Side-chain changes in an antibody Fv against sporulation protein YqfC

The target, sporulation protein YqfC from Bacillota: MGKGRMILQRLADGADLSAEPLPGQPIVEIAGDRRVLIENHFGVKEYSREKIGVKVKYGLVCVCGCNLELIRMTKEQLIISGRIDAVTLIRRG

The starting Fv, its heavy (HC) and light (LC) chains each numbered sequentially: VH: QVQLQESGAGLVKPSETLSLTCGVAGGSINDFFLSWIRQPPGKGLEWIGEIFLAEYTFYNPSLKSRVTISVDTSKSQFSLKLSSVTAADTAVYYCARVDWEEYSVIEFAYWGQGTLVTVSS VL: DIQMTQSPSILSASVGDRVTITCRASQSVGGFLAWYQQKPGKAPTLVIYDASRLASGVPSRFSGTESGTEFTLTISSLQPDDFATYYCQQYMWFLPTFGQGTKLEIK

The two are predicted to dock like this:
């Protein structure tokens, strides 16, 4: 039983999903140590196999690791695959 | 209202360092992406690089080995240094700022007036 | 690098004309596209961001549209102030890139 599925279950219970308390803020989902999904993004600021930087409302989301690859790149979402070592939230003041 | 203004020497000798400063009036300097963009005479626009939070820099790979962008928060200024210049670096240099709204990024919302830098002996 | 290709390179038109300028991206840029107007000797000014949203103070005769990787800037009734060079620019991808420009001239 994956811990990520428990988080999705709580969101599917309705109360948390019926409100978007942080309009325009990114949604960052970390699936195990292999994938990061980012929604409400403003484009990619840095791209390499070791680091991917994504512009978001509060600043940047930086994903660090090895063999990183953008496997989905749409207006709605970005999906990063590879070995995920860190996800760093860099926020403006 | 936010105003950006470039300053620096308009003539630079080949192999030397081009150095420009952008003053930012009427707004914050550290909460935004602050960019340098250039335009050779009669040509299109080329992004040079930018800085965020006085710390995070992003550079055009074709220029990265020669470019440094930095911020002086106490003076509300950010700077461009481009080393080892040649005639190909002759251009109008602009500073610019990326803005945020609640649901959007506004790129590039504000531009300086531009300053011509000529690389000549 | 994402290539932005504008057409036409030069467009001749008269006051009152409806004009359309096209910008094509070499791959999807997800609607993260801006249009700039530049008059001779002046800095670029933002006209459109997010492919279709008017920048502050821009007249409603300007509009932008998106279809796949193709973007258009339309001026519904050309005014004397609109003769300028127009650039598109993508900001989806690392290394923001500009189109080569379209010069809009008086006929």
């Amino acid at each position: 039983m994956g811990k990520g599925r428990m988080i999705l279950q709580r969101l599917a219970d309705g109360a948390d999903l019926s409100a978007e308390p942080l309009p325009g803020q990114p949604i960052v989902e970390i699936a195990g140590d292999r994938r990061v999904l980012i929604e409400n993004h403003f484009g990619v600021k840095e791209y390499s196999r070791e680091k991917i930087g994504v512009k978001v409302k509060y600043g940047l989301v930086c994903v660090c690791g090895c063999n990183l690859e953008l496997i989905r790149m749409t207006k709605e979402q970005l999906i990063i695959s590879g070995r995920i070592d860190a996800v760093t939230l860099i926020r403006r003041g | 209202q936010v105003q950006l203004q470039e300053s620096g020497a308009g003539l630079v000798k080949p192999s030397e360092t081009l150095s420009l400063t952008c003053g930012v009036a009427g707004g914050s300097i550290n909460d935004f992406f602050l960019s340098w963009i250039r335009q050779p005479p009669g040509k299109g626009l080329e992004w040079i690089g930018e800085i965020f939070l006085a710390e995070y820099t992003f550079y055009n790979p074709s220029l990265k080995s020669r470019v440094t962008i930095s911020v002086d928060t106490s003076k509300s200024q950010f700077s461009l240094k481009l080393s080892s210049v040649t005639a190909a670096d002759t251009a109008v240099y602009y500073c610019a700022r990326v803005d945020w709204e609640e649901y959007s990024v506004i790129e590039f919302a504000y531009w300086g007036q531009g300053t011509l830098v000529t690389v000549s002996s | 690098d994402i290539q932005m290709t504008q057409s036409p390179s030069i467009l001749s038109a008269s006051v009152g004309d409806r004009v359309t300028i096209t910008c094509r991206a070499s791959q999807s840029v997800g609607g993260f596209l801006a249009w700039y107007q530049q008059k001779p000797g002046k800095a670029p000014t933002l006209v459109i961001y997010d492919a279709s949203r008017l920048a502050s103070g821009v007249p409603s005769r300007f509009s932008g549209t998106e279809s796949g990787t193709e973007f258009t800037l339309t001026i519904s009734s050309l005014q004397p102030d609109d003769f300028a060079t127009y650039y598109c620019q993508q900001y989806m991808w690392f290394l923001p890139t500009f189109g080569q420009g379209t010069k809009l001239e008086i006929k």

All structures and binding changes described here are computed predictions, not observations.

1. The starting Fv, the first baseline, receives tryptophan in place of HC Phe58, isoleucine in place of both HC Tyr103 and LC Phe32, and glutamine in place of LC Gly30. On the target, the old residues respectively touch Lys45, Glu46 and Leu60; Pro23 and Gly24; His41 and Phe42; and, faintly, Lys75. Predicted affinity stands about level with that of the baseline, which is kept. The first three positions shed contacts while the glutamine engages target Met73, Thr74 and Lys75, so gains may offset losses.

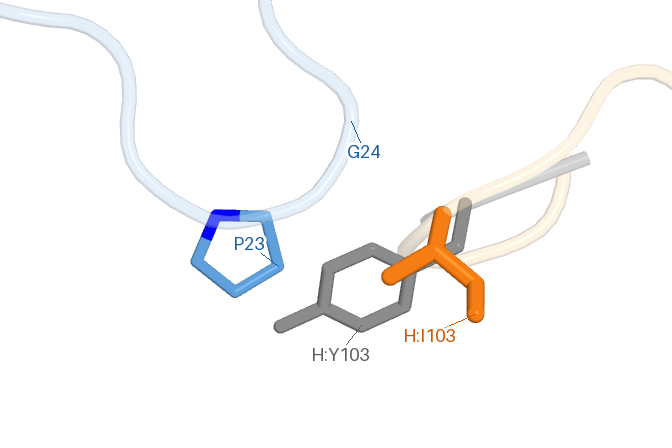
Isoleucine (orange) in place of HC Tyr103 (gray), with target Pro23 and Gly24 (blue). Dashes in these pictures mark polar contacts in a single prediction; the description keeps to bonds found in a majority of the models.

2. Isoleucine in place of LC Phe32, whose ring rests on target His41 and Phe42, is the sole change. Predicted recognition of the target is poorer. No reliable pose emerges, but the result suggests that the other changes in variant 1 compensate for losing this ring.

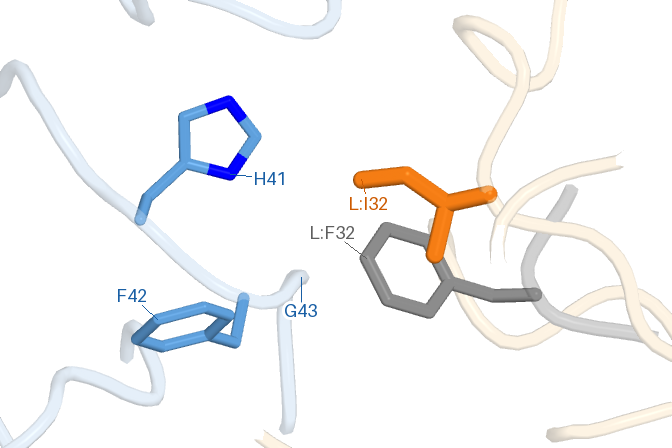
Isoleucine in place of LC Phe32, beside target His41, Phe42 and Gly43.

3. Glutamine goes in place of both HC Glu102, whose backbone bonds to target Lys57, and LC Phe94, which lies against target Lys45 and Glu46 and pairs backbones with Val44. In the model, this makes for an essentially unchanged binder, and the baseline stays. HC Gln102 meets target Pro23, and LC Gln94 adds a hydrogen bond to the target's Tyr47 backbone. HC Trp100 loses its bonds to the target backbone, perhaps cancelling the gain.

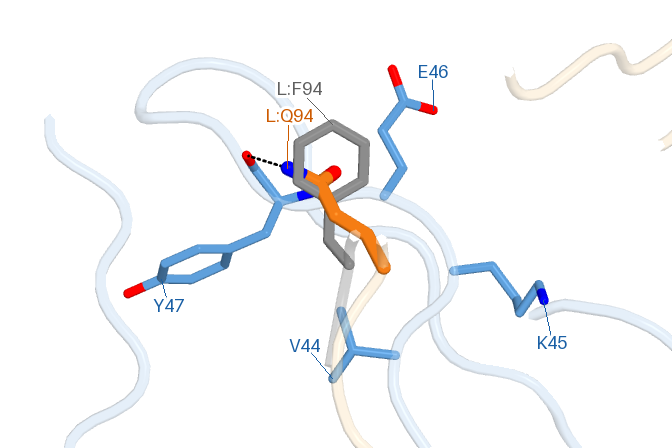
Glutamine in place of LC Phe94, along target Val44 to Tyr47.

4. Isoleucine in place of HC Val105, which touches target Phe42 and Lys55, accompanies leucine in place of LC Phe32, which touches target His41 and Phe42. The predicted effect on binding is unfavorable. The pose is uncertain and the changes cannot be separated, although variant 2 casts suspicion on the missing ring.

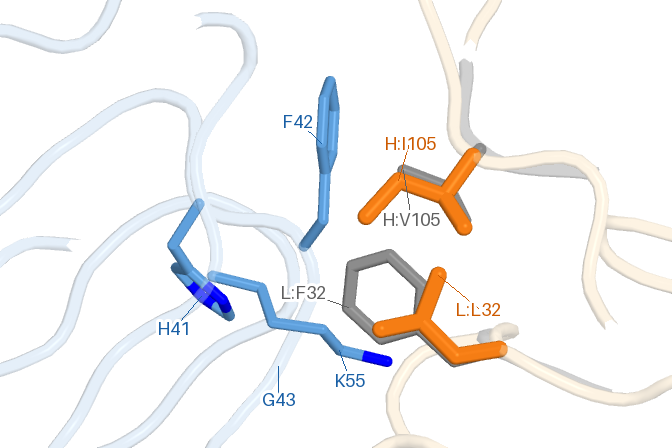
Isoleucine in place of HC Val105 and leucine in place of LC Phe32, near target Phe42 and Lys55.

5. Arginine goes in place of HC Tyr103, which lies on target Pro23 and Gly24. Computed affinity is close to that of the baseline, which is retained. The arginine forms a salt bridge with target Glu20, and HC Glu102 forms one with target Lys57. Such pairs may do little more than repay the cost of shedding water.

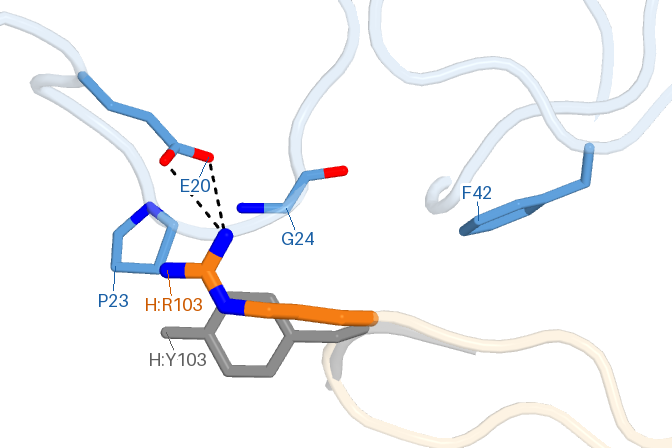
Arginine in place of HC Tyr103, near target Glu20 and Pro23.

6. Asparagine goes in place of HC Leu53, which leans on target Arg92. Modelled recognition is intact but no better, and the leucine stays. The amide bonds to the backbone of target Arg91, apparently an even exchange for the lost packing.

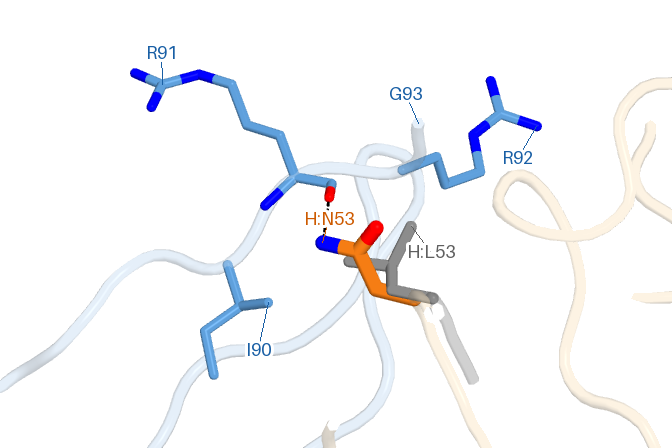
Asparagine in place of HC Leu53, beside target Ile90 to Gly93.

7. Tyrosine goes in place of HC Glu107, the salt-bridge partner of target Lys55. This is predicted to make for a worse binder. The complex cannot be modelled with confidence, but removing a countercharge to the lysine is a plausible cause.

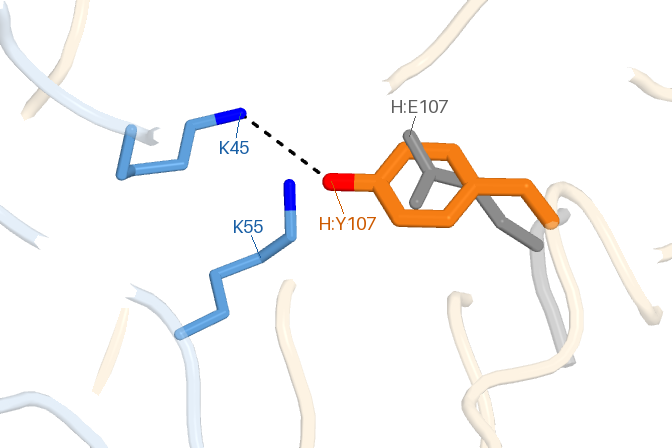
Tyrosine in place of HC Glu107, near target Lys45 and Lys55.

8. This variant has lysine in place of HC Phe33, glutamine in place of HC Phe52, tryptophan in place of HC Tyr56 and proline in place of LC Met92. The old rings together cover target Lys45, Lys55, Gly59, Leu60, Ile90 and Arg92; the methionine touches target His41 and Met73 and pairs backbones with Val44. The computed effect is strongly unfavorable. No dependable pose identifies the cause, though lost aromatic packing, a positive charge among target lysines and proline's missing amide hydrogen could all contribute.

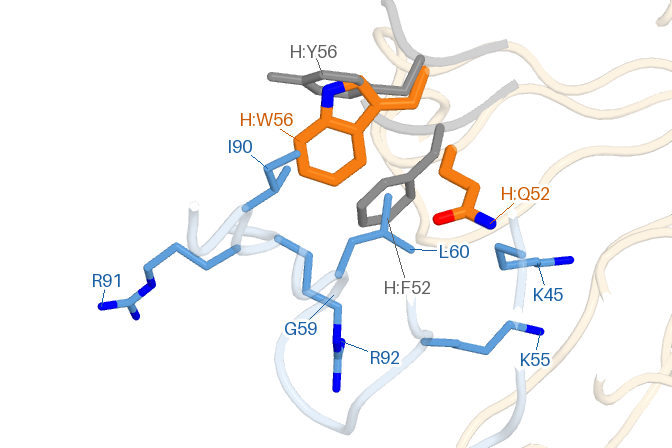
Tryptophan in place of HC Tyr56 and glutamine in place of HC Phe52, overlaid on the baseline pose near target Leu60, Ile90 and Arg92.

9. Isoleucine goes in place of LC Phe94, which adjoins target Val44, Lys45 and Glu46. Predicted affinity roughly matches that of the baseline, which remains. The isoleucine keeps the backbone bond and lies along target Val44 to Tyr47, suggesting that this position needs no aromatic ring.

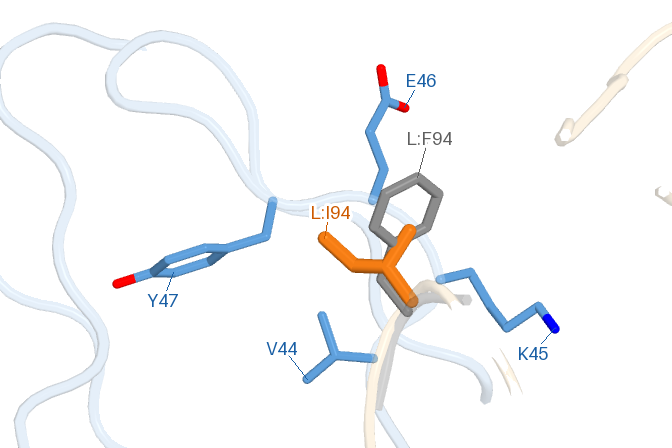
Isoleucine in place of LC Phe94, along target Val44 to Tyr47.

10. Asparagine in place of HC Tyr56, which touches target Ile90, comes with tryptophan in place of HC Val105, which touches target Phe42 and Lys55. Predicted recognition is far better, and this variant becomes the baseline. The asparagine meets target Leu60 as well as Ile90. The tryptophan keeps valine's contacts, extends to target Lys57 and Arg92, and bonds to the Val56 backbone. An indole suits long cationic side chains and may explain the gain, but neither change is tested alone.

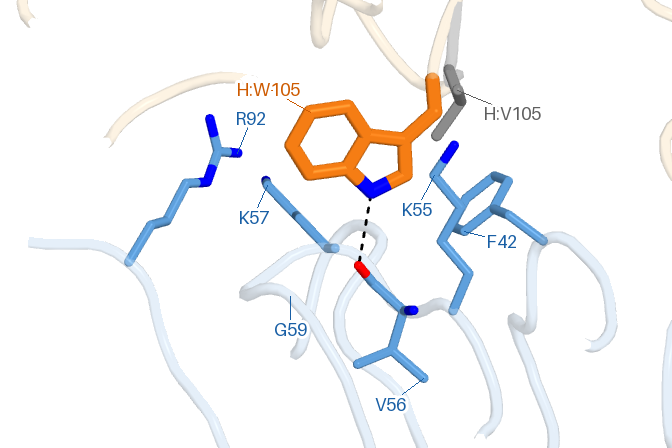
Tryptophan in place of HC Val105, among target Phe42, Lys55, Lys57 and Arg92.

11. Proline goes in place of LC Phe94, which now touches target Lys45 and pairs backbones with Val44. The model makes this a better binder, and the change is carried forward. The proline gives up the hydrogen bond but fits against target Val44 to Tyr47. Close packing and a stiffer loop probably outweigh the loss.

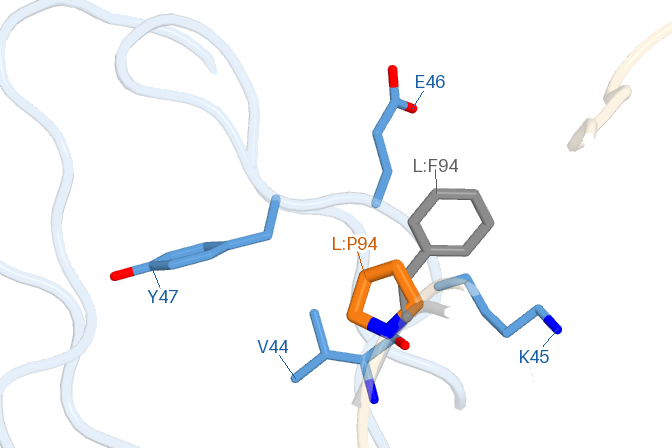
Proline in place of LC Phe94, along target Val44 to Tyr47.

12. Aspartate goes in place of each of HC Val98, Glu101 and Tyr103, and isoleucine in place of HC Trp105. The valine grazes target Lys55, the glutamate has no lasting partner, the tyrosine grazes target Phe42, and the tryptophan spans target Phe42, Lys55 to Lys57, and Arg92. The predicted effect is favorable, and all four changes enter the baseline. HC Asp98 forms salt bridges with target Lys55 and Arg92, and the HC Asp101 backbone bonds to target Lys57. HC Asp103 meets target Pro23, while HC Ile105 retains target Phe42 and Lys57. Charge pairing plausibly more than replaces the indole's contacts.

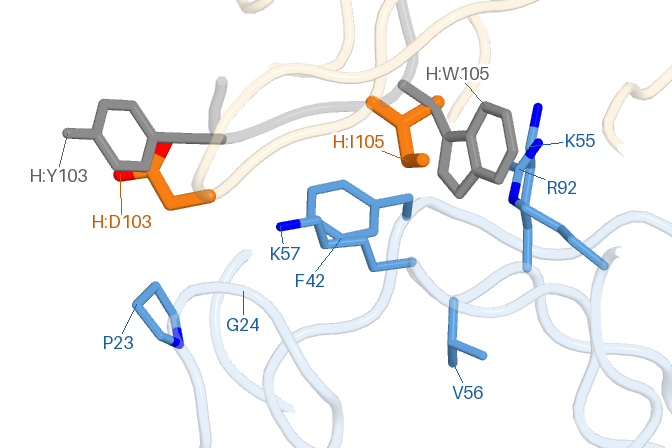
Isoleucine in place of HC Trp105 and aspartate in place of HC Tyr103, near target Pro23, Phe42 and Lys57.

13. Alanine in place of HC Asp98, the partner of target Lys55 and Arg92, comes with tyrosine in place of HC Asp103, which touches target Pro23. Computed affinity stands far below that of the baseline. The alanine makes no stable contact, and the tyrosine only brushes target Phe42. The lost salt bridges are the likelier cause, since HC position 103 tolerates other substitutions.

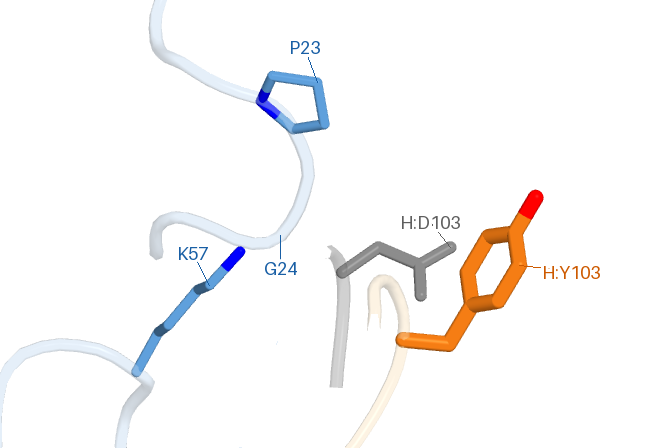
Tyrosine in place of HC Asp103, near target Pro23, Gly24 and Lys57.

14. This variant has alanine in place of HC Glu50, tryptophan in place of HC Asp103, leucine in place of LC Phe32 and methionine in place of LC Pro94. Their respective target partners are Lys45, through a salt bridge; Pro23; His41 to Gly43 and Lys75; and Val44 to Glu46. Predicted recognition is far poorer. The alanine loses contact, the tryptophan merely skims the target, and the leucine keeps only target Phe42, although the methionine restores the backbone bond to target Val44. Several losses probably add up.

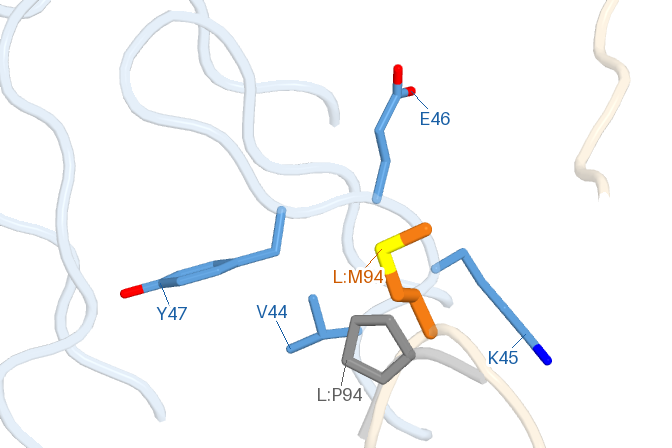
Methionine in place of LC Pro94, along target Val44 to Tyr47.

15. Isoleucine goes in place of HC Asp98, which pairs with target Lys55 and Arg92, and glutamate in place of HC Asp103, which touches target Pro23. Together they are expected to make for a worse binder. Both new side chains make only glancing contact. HC Glu50 gains a salt bridge with target Lys55, which may partly cover for the lost charge pairing.

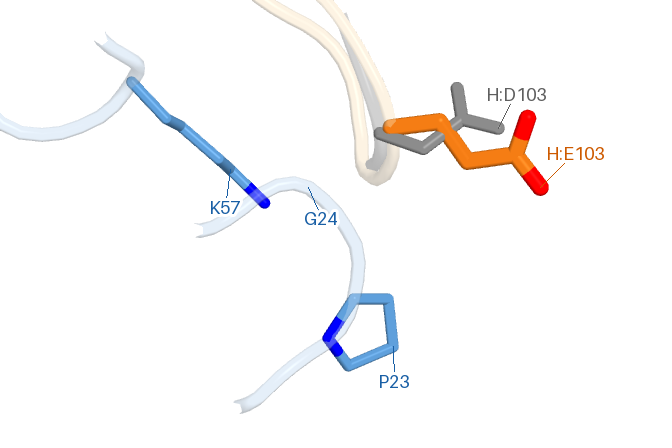
Glutamate in place of HC Asp103, near target Pro23, Gly24 and Lys57.

16. Glutamine in place of HC Leu53, now scarcely reaching target Ile90 and Arg91, accompanies leucine in place of HC Asp103, which rests on target Pro23. The computed effect is roughly null, and neither change is kept. The glutamine bonds to the target's Arg91 backbone and the new leucine preserves the Pro23 contact, so both positions appear permissive.

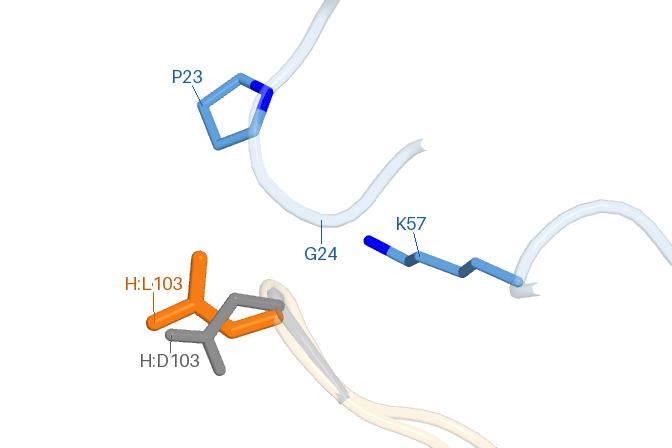
Leucine in place of HC Asp103, near target Pro23, Gly24 and Lys57.

17. Asparagine goes in place of HC Phe33 and tyrosine in place of HC Phe52. Both old rings touch target Gly59, Leu60 and Arg92; the first also covers Lys45 and Lys55, the second Ile90 and Arg91. Predicted affinity falls far below that of the baseline. The asparagine hardly reaches the lysines, while the tyrosine bonds to the target's Gly59 backbone but leaves Ile90 to Arg92. HC Asp98 also loses its bridge to target Arg92, suggesting that the rings support neighboring charge pairs.

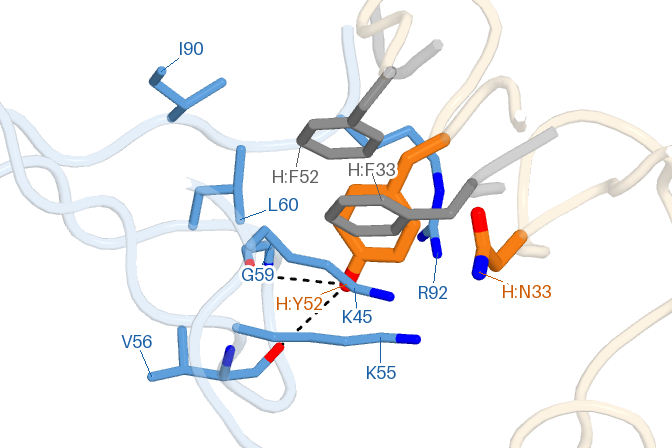
Tyrosine in place of HC Phe52 and asparagine in place of HC Phe33, near target Lys55, Gly59, Leu60 and Arg92.

The best design is variant 12, predicted to bind far better than the start. It carries HC Asn56, Asp98, Asp101, Asp103 and Ile105, and LC Pro94.

Its sequence: VH: QVQLQESGAGLVKPSETLSLTCGVAGGSINDFFLSWIRQPPGKGLEWIGEIFLAENTFYNPSLKSRVTISVDTSKSQFSLKLSSVTAADTAVYYCARDDWDEDSIIEFAYWGQGTLVTVSS VL: DIQMTQSPSILSASVGDRVTITCRASQSVGGFLAWYQQKPGKAPTLVIYDASRLASGVPSRFSGTESGTEFTLTISSLQPDDFATYYCQQYMWPLPTFGQGTKLEIK

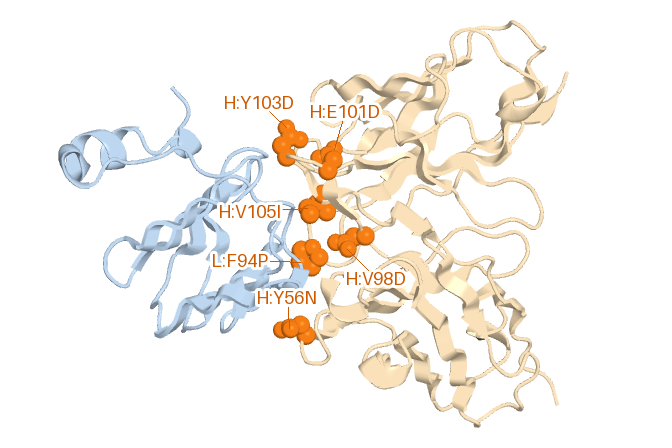
The final complex, with the target pale blue, the binder pale orange and side chains that differ from the start as orange spheres.

The predictions favor a binder that meets the target's basic residues with carboxylates and aromatic rings. HC Glu50, Asp98 and Glu107 together pair with target Lys45, Lys55 and Arg92, while HC Phe33 and Phe52 cover the surface around target Leu60. HC Trp100 and a hydrophobic residue at HC position 105 lie against target Lys57. An aromatic ring at LC position 32 suits target His41 and Phe42, and the stretch from target Val44 to Glu46 is served by the backbone of LC Met92 and by proline at LC position 94.

HC positions 53 and 103 accept varied chemistry, and an extra polar contact there brings no clear predicted gain. The changes to avoid are those that remove the central acids or put smaller or more polar side chains in place of HC Phe33, HC Phe52 or LC Phe32, although among these only HC Glu107 and LC Phe32 are tested singly.